Target, a bacterial DOMON-like domain-containing protein: MTYSAALMPHPGTSCEAVRGIGARVSWTGDGGLAFTYLLKGNLAGVRIPPLRQSLRADRLWQHTCFEAFVAVKGGAAYREFNFAPSGEWAVYEFVNYRERAAAAAETLAPKLTVRSTRDSLELDAVINLDRLPAARPGARLKLALCAVIEEESGMLSYWALNHPPGQPDFHHPDAFALEMGPLDAVVVNESAMVKR

Starting binder, a 124-residue nanobody: QVQLQESGGGLVQPGGSLRLSCAASGRTSSNANMGWFRQAPGKGREFVASILGVADMTDYTDSVKGRFTISRDNAKNTMYLQMNNLKPEDTATYYCARAQGVILPDDESYYDHWGQGTQVTVSS

A model of the two together, with the target as the first chain:
């Protein structure tokens, strides 16, 4: 079975072009995570980055972009994934709230698939959880699921499972409103040890 | 406070069709997640289908995939379950349910409001 949620627009932003955004997350059979984001609305009113090579790119959140944040429950560290409709992606490591890790994350590239129609955009992403900080057998994950939507006007709206008070802040601990787990020994061993 | 009322149940022959409705009243939201569960006599309540907010993301239990279709009309605050090719095993009381936030669709503990149920009987 698959966890599901509607993403909520931040009350300080609006987007007439988008009727709603749904998200799914589930375990893969090999200990990773699979995400689906479904945007419904008038896509002519949304700026959708054109398809490109599926390469790592920075600052994807300045445009229409889907995001996932993954942390071990009870820990301060987390990993941010950005998935653009172009097929471009980014992964960032944080040791604490908005504090970037000194070294770049060693992760496999997310696998992205994107489909669209006049009234819908679907993005599927498969990620690897190797070397997730503080991961252990029996640990649980906390996730934030988010989206930035750029309208044709250039205005941005911010969508999340939960919006803490104040300005949009996807990194806020209260935004991590989905709990999954527990981790099994296969996931933890692969991230810490050479496969046998 | 939200109130949910099912309708559209009845007696049908195997292979037949029914359309269930779930009308919501009171404080309603177009972003609420909705689901259908069913309970046969002497059995626990089991998940049938769910629909997620206004994005219309849907989930189904395996035994109904391809036969049942969940939908909603937000202007009428009404959710529907179109049931085709009905089988005796589909005989149950059908309940609609509502949830806010993240759900595991087949886990009834995520749903915070429930209807009173409507009977569907498929006689062989």
């Amino acid at each position: 079975m698959t966890y599901s949620a509607a993403l909520m627009p931040h009350p300080g932003t609006s987007c007439e072009a988008v009727r709603g955004i749904g998200a799914r997350v589930s375990w893969t059979g090999d200990g990773g995570l699979a995400f689906t984001y479904l945007l419904k609305g008038n896509l002519a009113g949304v700026r959708i980055p054109p398809l490109r090579q599926s390469l790592r790119a920075d600052r994807l959140w300045q445009h229409t972009c889907f995001e996932a944040f993954v942390a071990v429950k009870g820990g301060a560290a987390y990993r941010e994934f950005n998935f653009a409709p172009s097929g471009e992606w980014a992964v960032y490591e944080f040791v604490n709230y908005r504090e970037r890790a000194a070294a770049a994350a060693e992760t496999l590239a997310p696998k992205l698939t994107v489909r669209s129609t006049r009234d819908s955009l679907e993005l599927d992403a498969v990620i690897n959880l190797d070397r997730l900080p503080a991961a252990r057998p029996g640990a649980r994950l906390k996730l934030a699921l988010c989206a930035v939507i750029e309208e044709e006007s250039g205005m941005l709206s911010y969508w999340a499972l939960n919006h803490p008070p104040g300005q949009p802040d996807f990194h806020h601990p209260d935004a991590f409103a989905l709990e999954m787990g527990p981790l099994d020994a296969v996931v933890v061993n692969e991230s810490a040890m050479v496969k046998r | 406070q939200v109130q949910l009322q099912e309708s559209g149940g009845g007696l049908v022959q195997p292979g037949g069709s029914l359309r269930l409705s779930c009308a919501a009243s009171g404080r309603t939201s177009s972003n609420a997640n909705m689901g259908w569960f069913r309970q046969a006599p002497g059995k626990g309540r089991e998940f049938v289908a769910s629909i997620l907010g206004v994005a219309d993301m849907t989930d189904y239990t395996d035994s109904v995939k391809g036969r049942f279709t969940i939908s909603r009309d937000n202007a009428k605050n009404t959710m529907y379950l179109q049931m085709n090719n009905l089988k005796p095993e589909d005989t149950a009381t059908y309940y609609c349910a509502r949830a806010q936030g993240v759900i595991l669709p087949d886990d009834e503990s995520y749903y915070d409001h429930w209807g009173q149920g409507t009977q569907v009987t498929v006689s062989s």

The site is mostly β-strand. It takes in the target's N-terminal stretch from Met1 to Met8, the strands from Arg19 to Arg24 and Thr36 to Lys40, and Leu161, Ala177 and Leu178. The nanobody meets it mainly through CDR2 and CDR3. Residues are numbered sequentially along each chain, without an antibody scheme. Every structure and every effect on binding described here comes from computation, with no measurement behind it.

## Mutant 1: Met57→Gln

The binder's Met57, in CDR2, lies across target Gly22, Ala23, Arg24 and Leu38. With Gln there, predicted affinity falls sharply, and the starting design remains the running best. No reliable binding pose emerges. Gln is about as long as Met, so the likely problem is a polar amide on a surface that suits a nonpolar chain.

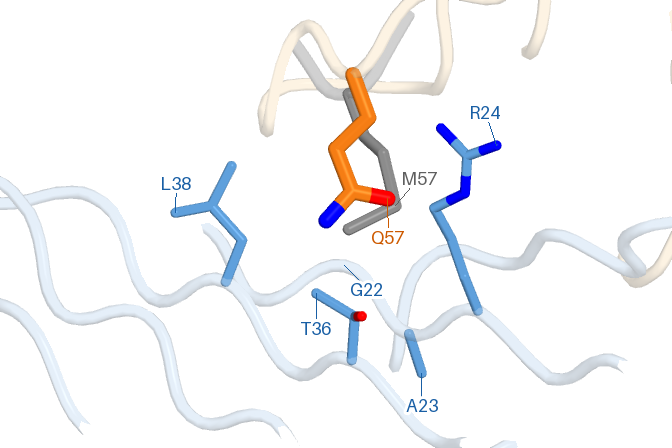
Met57→Gln beside target Gly22, Ala23, Arg24 and Leu38, with the old side chain gray, the new one orange and target residues blue. Throughout, dashed lines are the polar contacts of just the one model drawn; only those that persist from model to model count as bonds in the text.

## Mutant 2: Leu104→Trp

In CDR3, Leu104 rests against the target's Met1, Thr2 and Tyr3. The Trp mutant ranks far worse and is dropped. Its placement on the target is uncertain, though the indole may simply be too large for this spot.

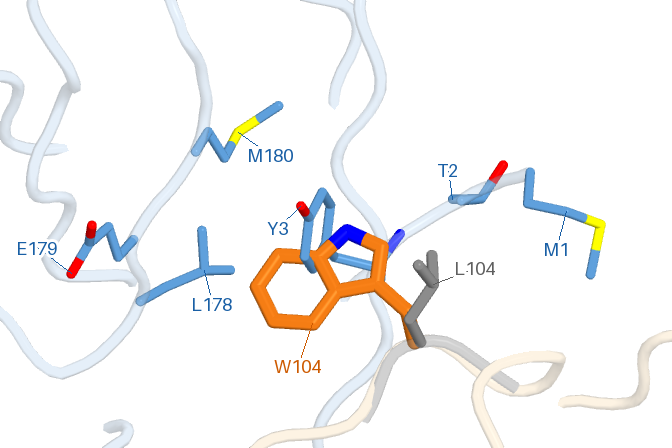
Leu104→Trp laid onto the earlier design's pose, near target Met1, Thr2, Tyr3 and Leu178.

## Mutant 3: Leu104→Tyr

Tyr replaces the same leucine beside target Met1 to Tyr3. This substitution is expected to reduce affinity and is not kept. The ring touches target Tyr3 and Leu178, and the residue hydrogen-bonds to the backbone of Glu179. However, it leaves Met1 and Thr2, while binder Val102 loses Tyr3 and Leu178, suggesting that the ring displaces its neighbor.

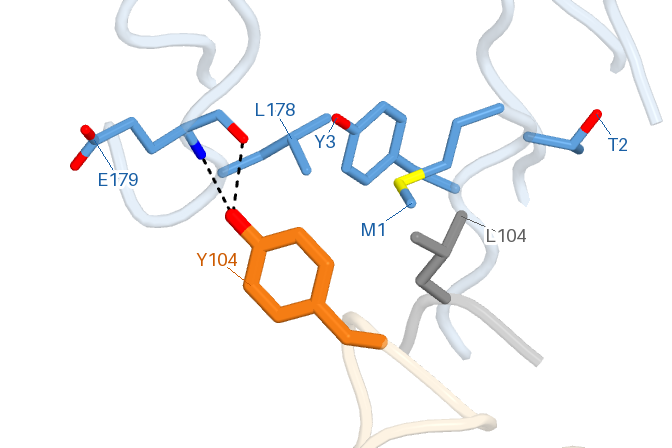
Leu104→Tyr near target Tyr3, Leu178 and Glu179.

## Mutant 4: Leu104→Phe

Phe puts a ring with no hydroxyl in place of Leu104, at the target's first three residues. It is far inferior by the score, so Leu stays. No dependable pose is found. Taken together, the aromatic mutants suggest that a ring fits poorly here, whatever its polarity.

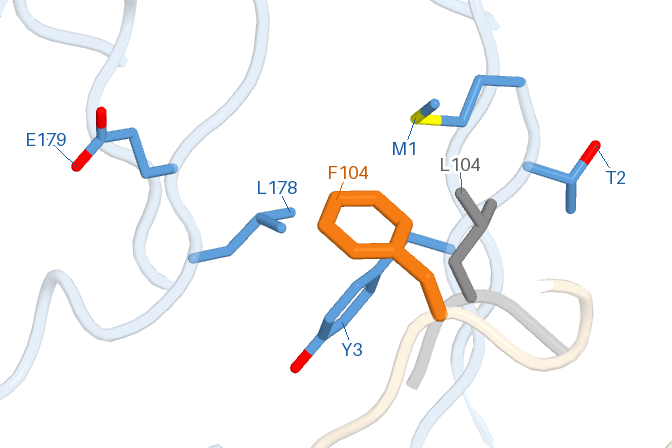
Leu104→Phe near target Met1, Thr2, Tyr3 and Leu178.

## Mutant 5: Asp59→Val

Asp59 of CDR2 forms a salt bridge with target Arg24. Val is predicted to destabilize the complex greatly and is discarded. It only grazes Arg24, and binder Ala55 loses contact with target Ile21. A branched hydrocarbon is probably a poor neighbor for the arginine's charge, and CDR2 seems to sit less snugly.

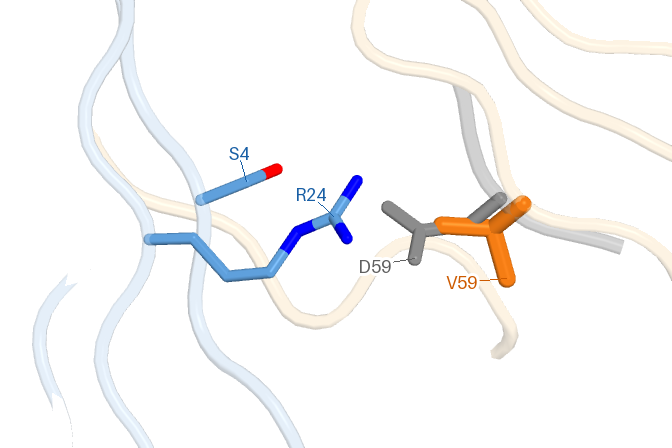
Asp59→Val with target Ser4 and Arg24.

## Mutant 6: Asp106→Gly

The binder's Asp106, in CDR3, leans on target Met1. Removing its side chain leaves predicted affinity about level, and the running best is unchanged. Gly makes no lasting contact with the target, so the contact with Met1 appears to be worth little in this pose.

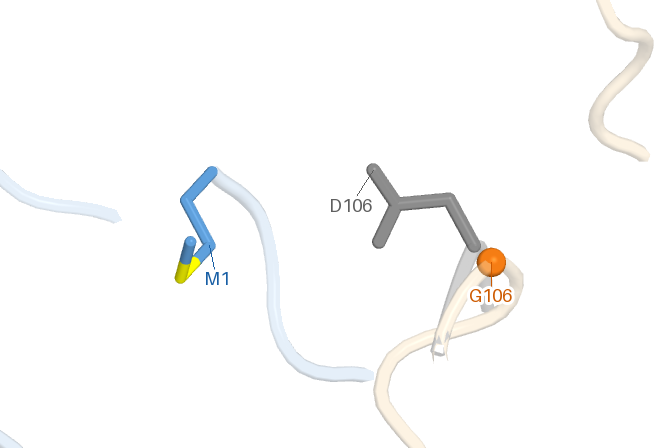
Asp106→Gly beside target Met1.

## Mutant 7: Asp106→Met

Met brings a longer, nonpolar chain to the same position next to target Met1. The mutant ranks about the same and is not adopted. It merely brushes Met1, and binder Val102 loses target Tyr3 and Leu178. The contacts do not explain why that loss costs so little.

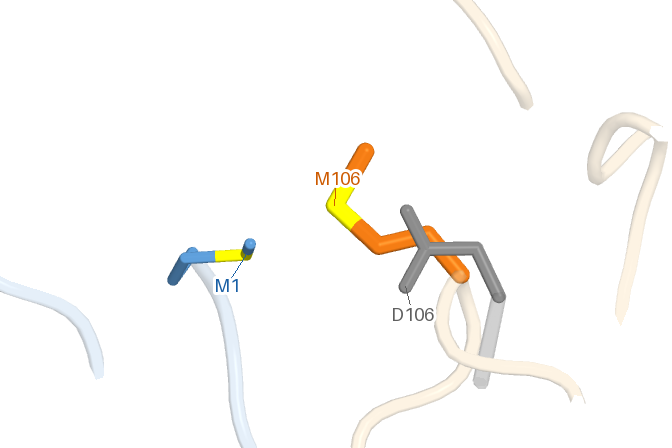
Asp106→Met beside target Met1.

## Mutant 8: Leu52→Val

Leu52 of CDR2 covers the target strand at Ser4, Ala5 and Ala6. Val is expected to enhance affinity, and this mutant becomes the running best. The shorter side chain keeps Ser4 and Ala5 but no longer reaches Ala6. It may let CDR2 settle more comfortably over these small residues, though the contacts alone do not account for the gain.

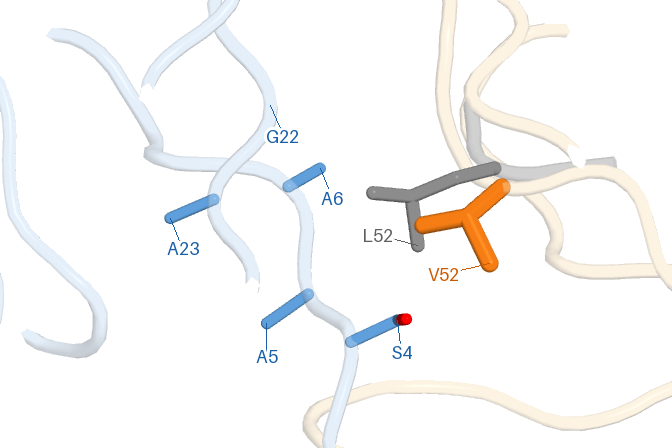
Leu52→Val over target Ser4, Ala5 and Ala6.

## Mutant 9: Ile103→Leu

In CDR3, Ile103 touches target Ser4 and shares a backbone hydrogen bond with it. The Leu mutant is about equal by the score, so Ile is retained. The packing goes but the hydrogen bond survives, implying that the main chain does most of the work here in this pose.

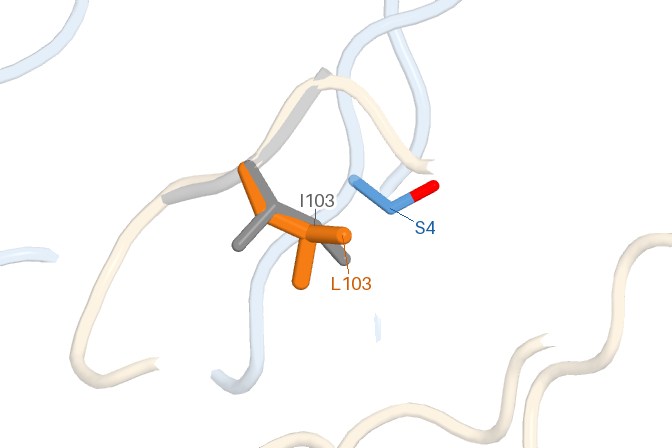
Ile103→Leu beside target Ser4.

## Mutant 10: Val102→Asn

The binder's Val102 sits in a hydrophobic patch formed by target Tyr3, Ala5, Leu161 and Leu178. With Asn, predicted affinity rises, giving a new running best that also carries Val52.

Asn102 pairs backbone to backbone with target Ala6, makes further hydrogen bonds to the main chain of Ala6 and Leu161, and touches Ala6 and Met8. CDR3 appears to slide by one residue: Ile103 gives up its bond with target Ser4 and moves onto Ala5, Leu161 and Ala177, while Leu104 takes over the Ser4 pairing. The likely benefit is added hydrogen bonding with the hydrophobic patch still covered.

CDR2 adjusts too. Val54 gains a backbone hydrogen bond to target Arg19, and Met57 reaches Thr36. Asp59 trades its Arg24 salt bridge and a hydrogen bond to Ser4 for contact with Thr2.

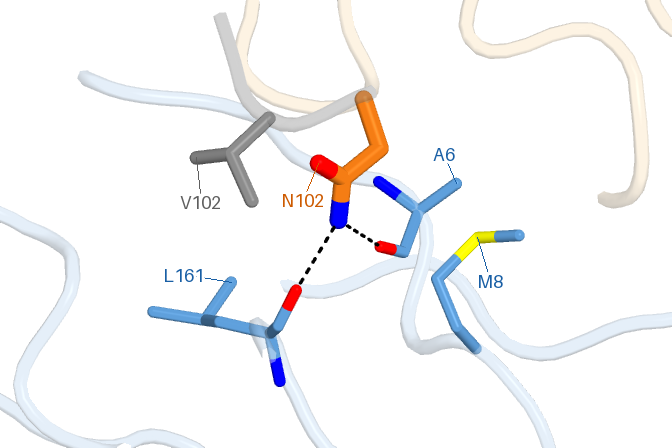
Val102→Asn near target Ala6, Met8 and Leu161, with the old binder laid onto the new pose.

## Mutant 11: Asp106→Glu

Asp106 still touches target Met1, and Glu extends its acid by one carbon. The ranking hardly moves, and Asp stays. Glu keeps the Met1 contact. Binder Asp59 leaves target Thr2 and recovers its bonds to Ser4 and Arg24, while Ala55 loses Ile21. These changes may offset one another, or the salt bridge may matter little in this pose.

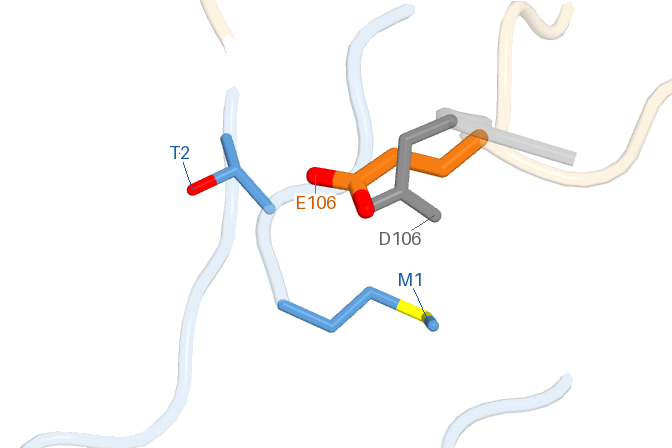
Asp106→Glu near target Met1 and Thr2.

## Mutant 12: Met57→Phe

The binder's Met57 now spans target Gly22, Ala23, Arg24, Thr36 and Leu38. Phe is expected to reduce affinity substantially and is set aside. It touches the same residues, but binder Val54 loses its backbone hydrogen bond to target Arg19. A rigid ring may prop CDR2 away from the sheet. Alongside the Gln result, this suggests that the position needs both nonpolar character and a slim, flexible shape.

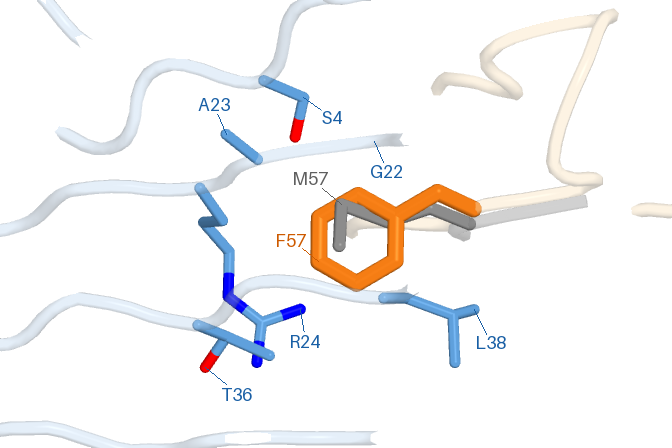
Met57→Phe over target Gly22, Ala23, Arg24, Thr36 and Leu38.

## Mutant 13: Ala55→Gly

Ala55 in CDR2 rests on target Ile21. The Gly mutant ranks much worse and is not carried forward. It only skims Gly20, Ile21, Gly22, Leu38 and Lys40, and the bond from binder Val54 to target Arg19 disappears. The methyl group probably both fills a small space and steadies the loop.

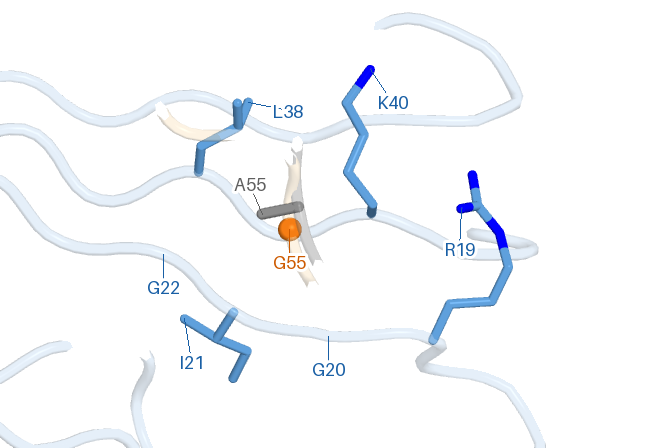
Ala55→Gly near target Arg19, Gly20, Ile21, Gly22, Leu38 and Lys40.

## Mutant 14: Ile103→Thr

Since the CDR3 shift, Ile103 has lain against target Ala5, Leu161 and Ala177. Predicted affinity falls steeply with Thr, so Ile remains. The mutant has no well-defined pose. Thr keeps the β-branch but is smaller and polar, and probably covers the hydrophobic patch poorly. The earlier tolerance of Leu involved a nonpolar residue in a different setting.

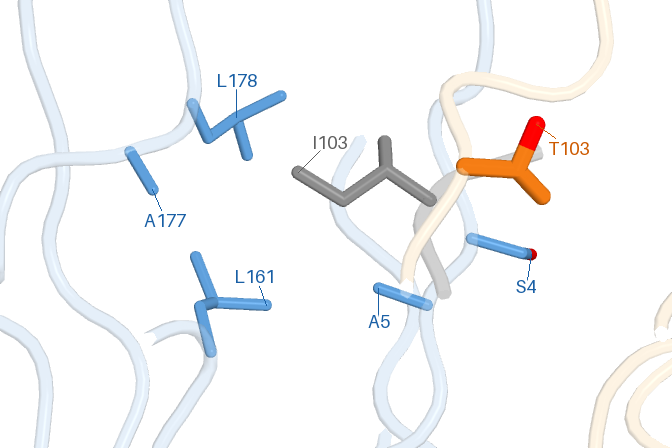
Ile103→Thr near target Ala5, Leu161, Ala177 and Leu178.

## Mutant 15: Leu104→Val

The binder's Leu104 now meets the target through its backbone hydrogen bond with Ser4. Val is predicted to stabilize the complex, and this mutant takes over as the running best. The bond persists, although binder Asn102 loses contact with target Met8. Val favors an extended backbone and may reinforce the strand pairing. A preference for compact residues would also fit the aromatic results, though those come from the earlier pose.

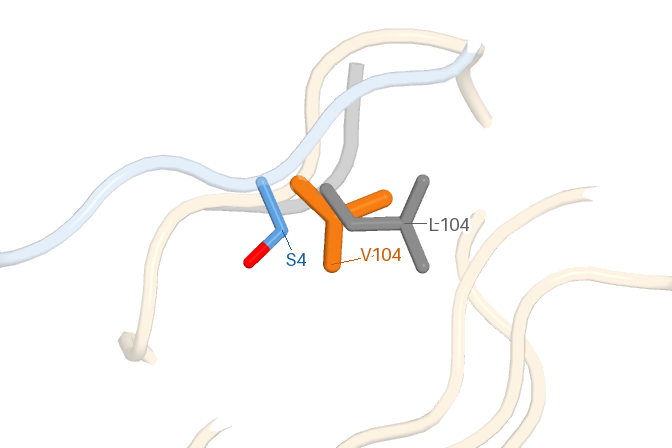
Leu104→Val beside target Ser4.

## Mutant 16: Asp106→Leu

In the running best, Asp106 touches target Met1 and Thr2, pairs backbone to backbone with Thr2, and makes a further hydrogen bond to that residue's main chain. Leu is inferior by the score and is not kept. It holds the pairing and packing with Thr2 but loses Met1 and the extra bond. Binder Pro105 also loses Met1, and Met57 loses Thr36. Asp59 again swaps Thr2 for its bonds to Ser4 and Arg24. Position 106, tolerant earlier, may become more selective once it hydrogen-bonds to Thr2.

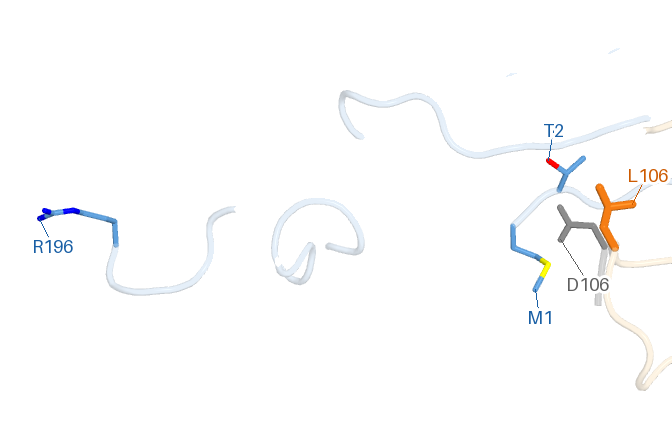
Asp106→Leu near target Met1, Thr2 and Arg196.

## The final design

The best design overall is mutant 15, which combines Leu52→Val, Val102→Asn and Leu104→Val. It ranks far better than the start, and its interface is predicted with confidence.

Final sequence: QVQLQESGGGLVQPGGSLRLSCAASGRTSSNANMGWFRQAPGKGREFVASIVGVADMTDYTDSVKGRFTISRDNAKNTMYLQMNNLKPEDTATYYCARAQGNIVPDDESYYDHWGQGTQVTVSS

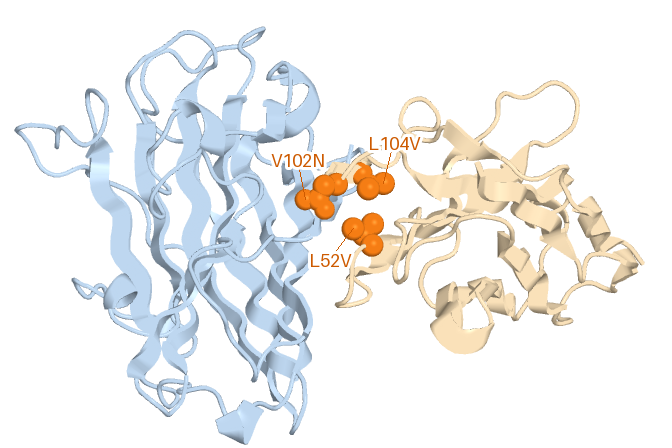
The whole final complex, with the target pale blue, the binder pale orange and the side chains that differ from the start as orange spheres.

## What the target wants

The predictions favor a CDR3 that runs along the target's N-terminal strand, with binder Asn102, Val104 and Asp106 hydrogen-bonding to the backbone of Ala6, Ser4 and Thr2, respectively. This arrangement suits a small amide at 102, a compact β-branched residue at 104, and a full-sized aliphatic residue at 103 to cover target Leu161, Ala177 and Leu178.

In CDR2, they favor modest nonpolar side chains: Val52 over target Ser4 and Ala5, Ala55 against Ile21 and Lys40, and a flexible Met57 across Gly22 to Arg24, Thr36 and Leu38. Asp is preferred to Val at 59, beside target Arg24, although the final design does without the salt bridge.

The computed results argue against Gln or Phe at 57, Gly at 55, Thr at 103, Leu at 106 in the final arrangement, and aromatic rings at 104, tested only in the starting pose. Because CDR3 can shift along the target, a position's preferences are best judged in the pose it currently occupies.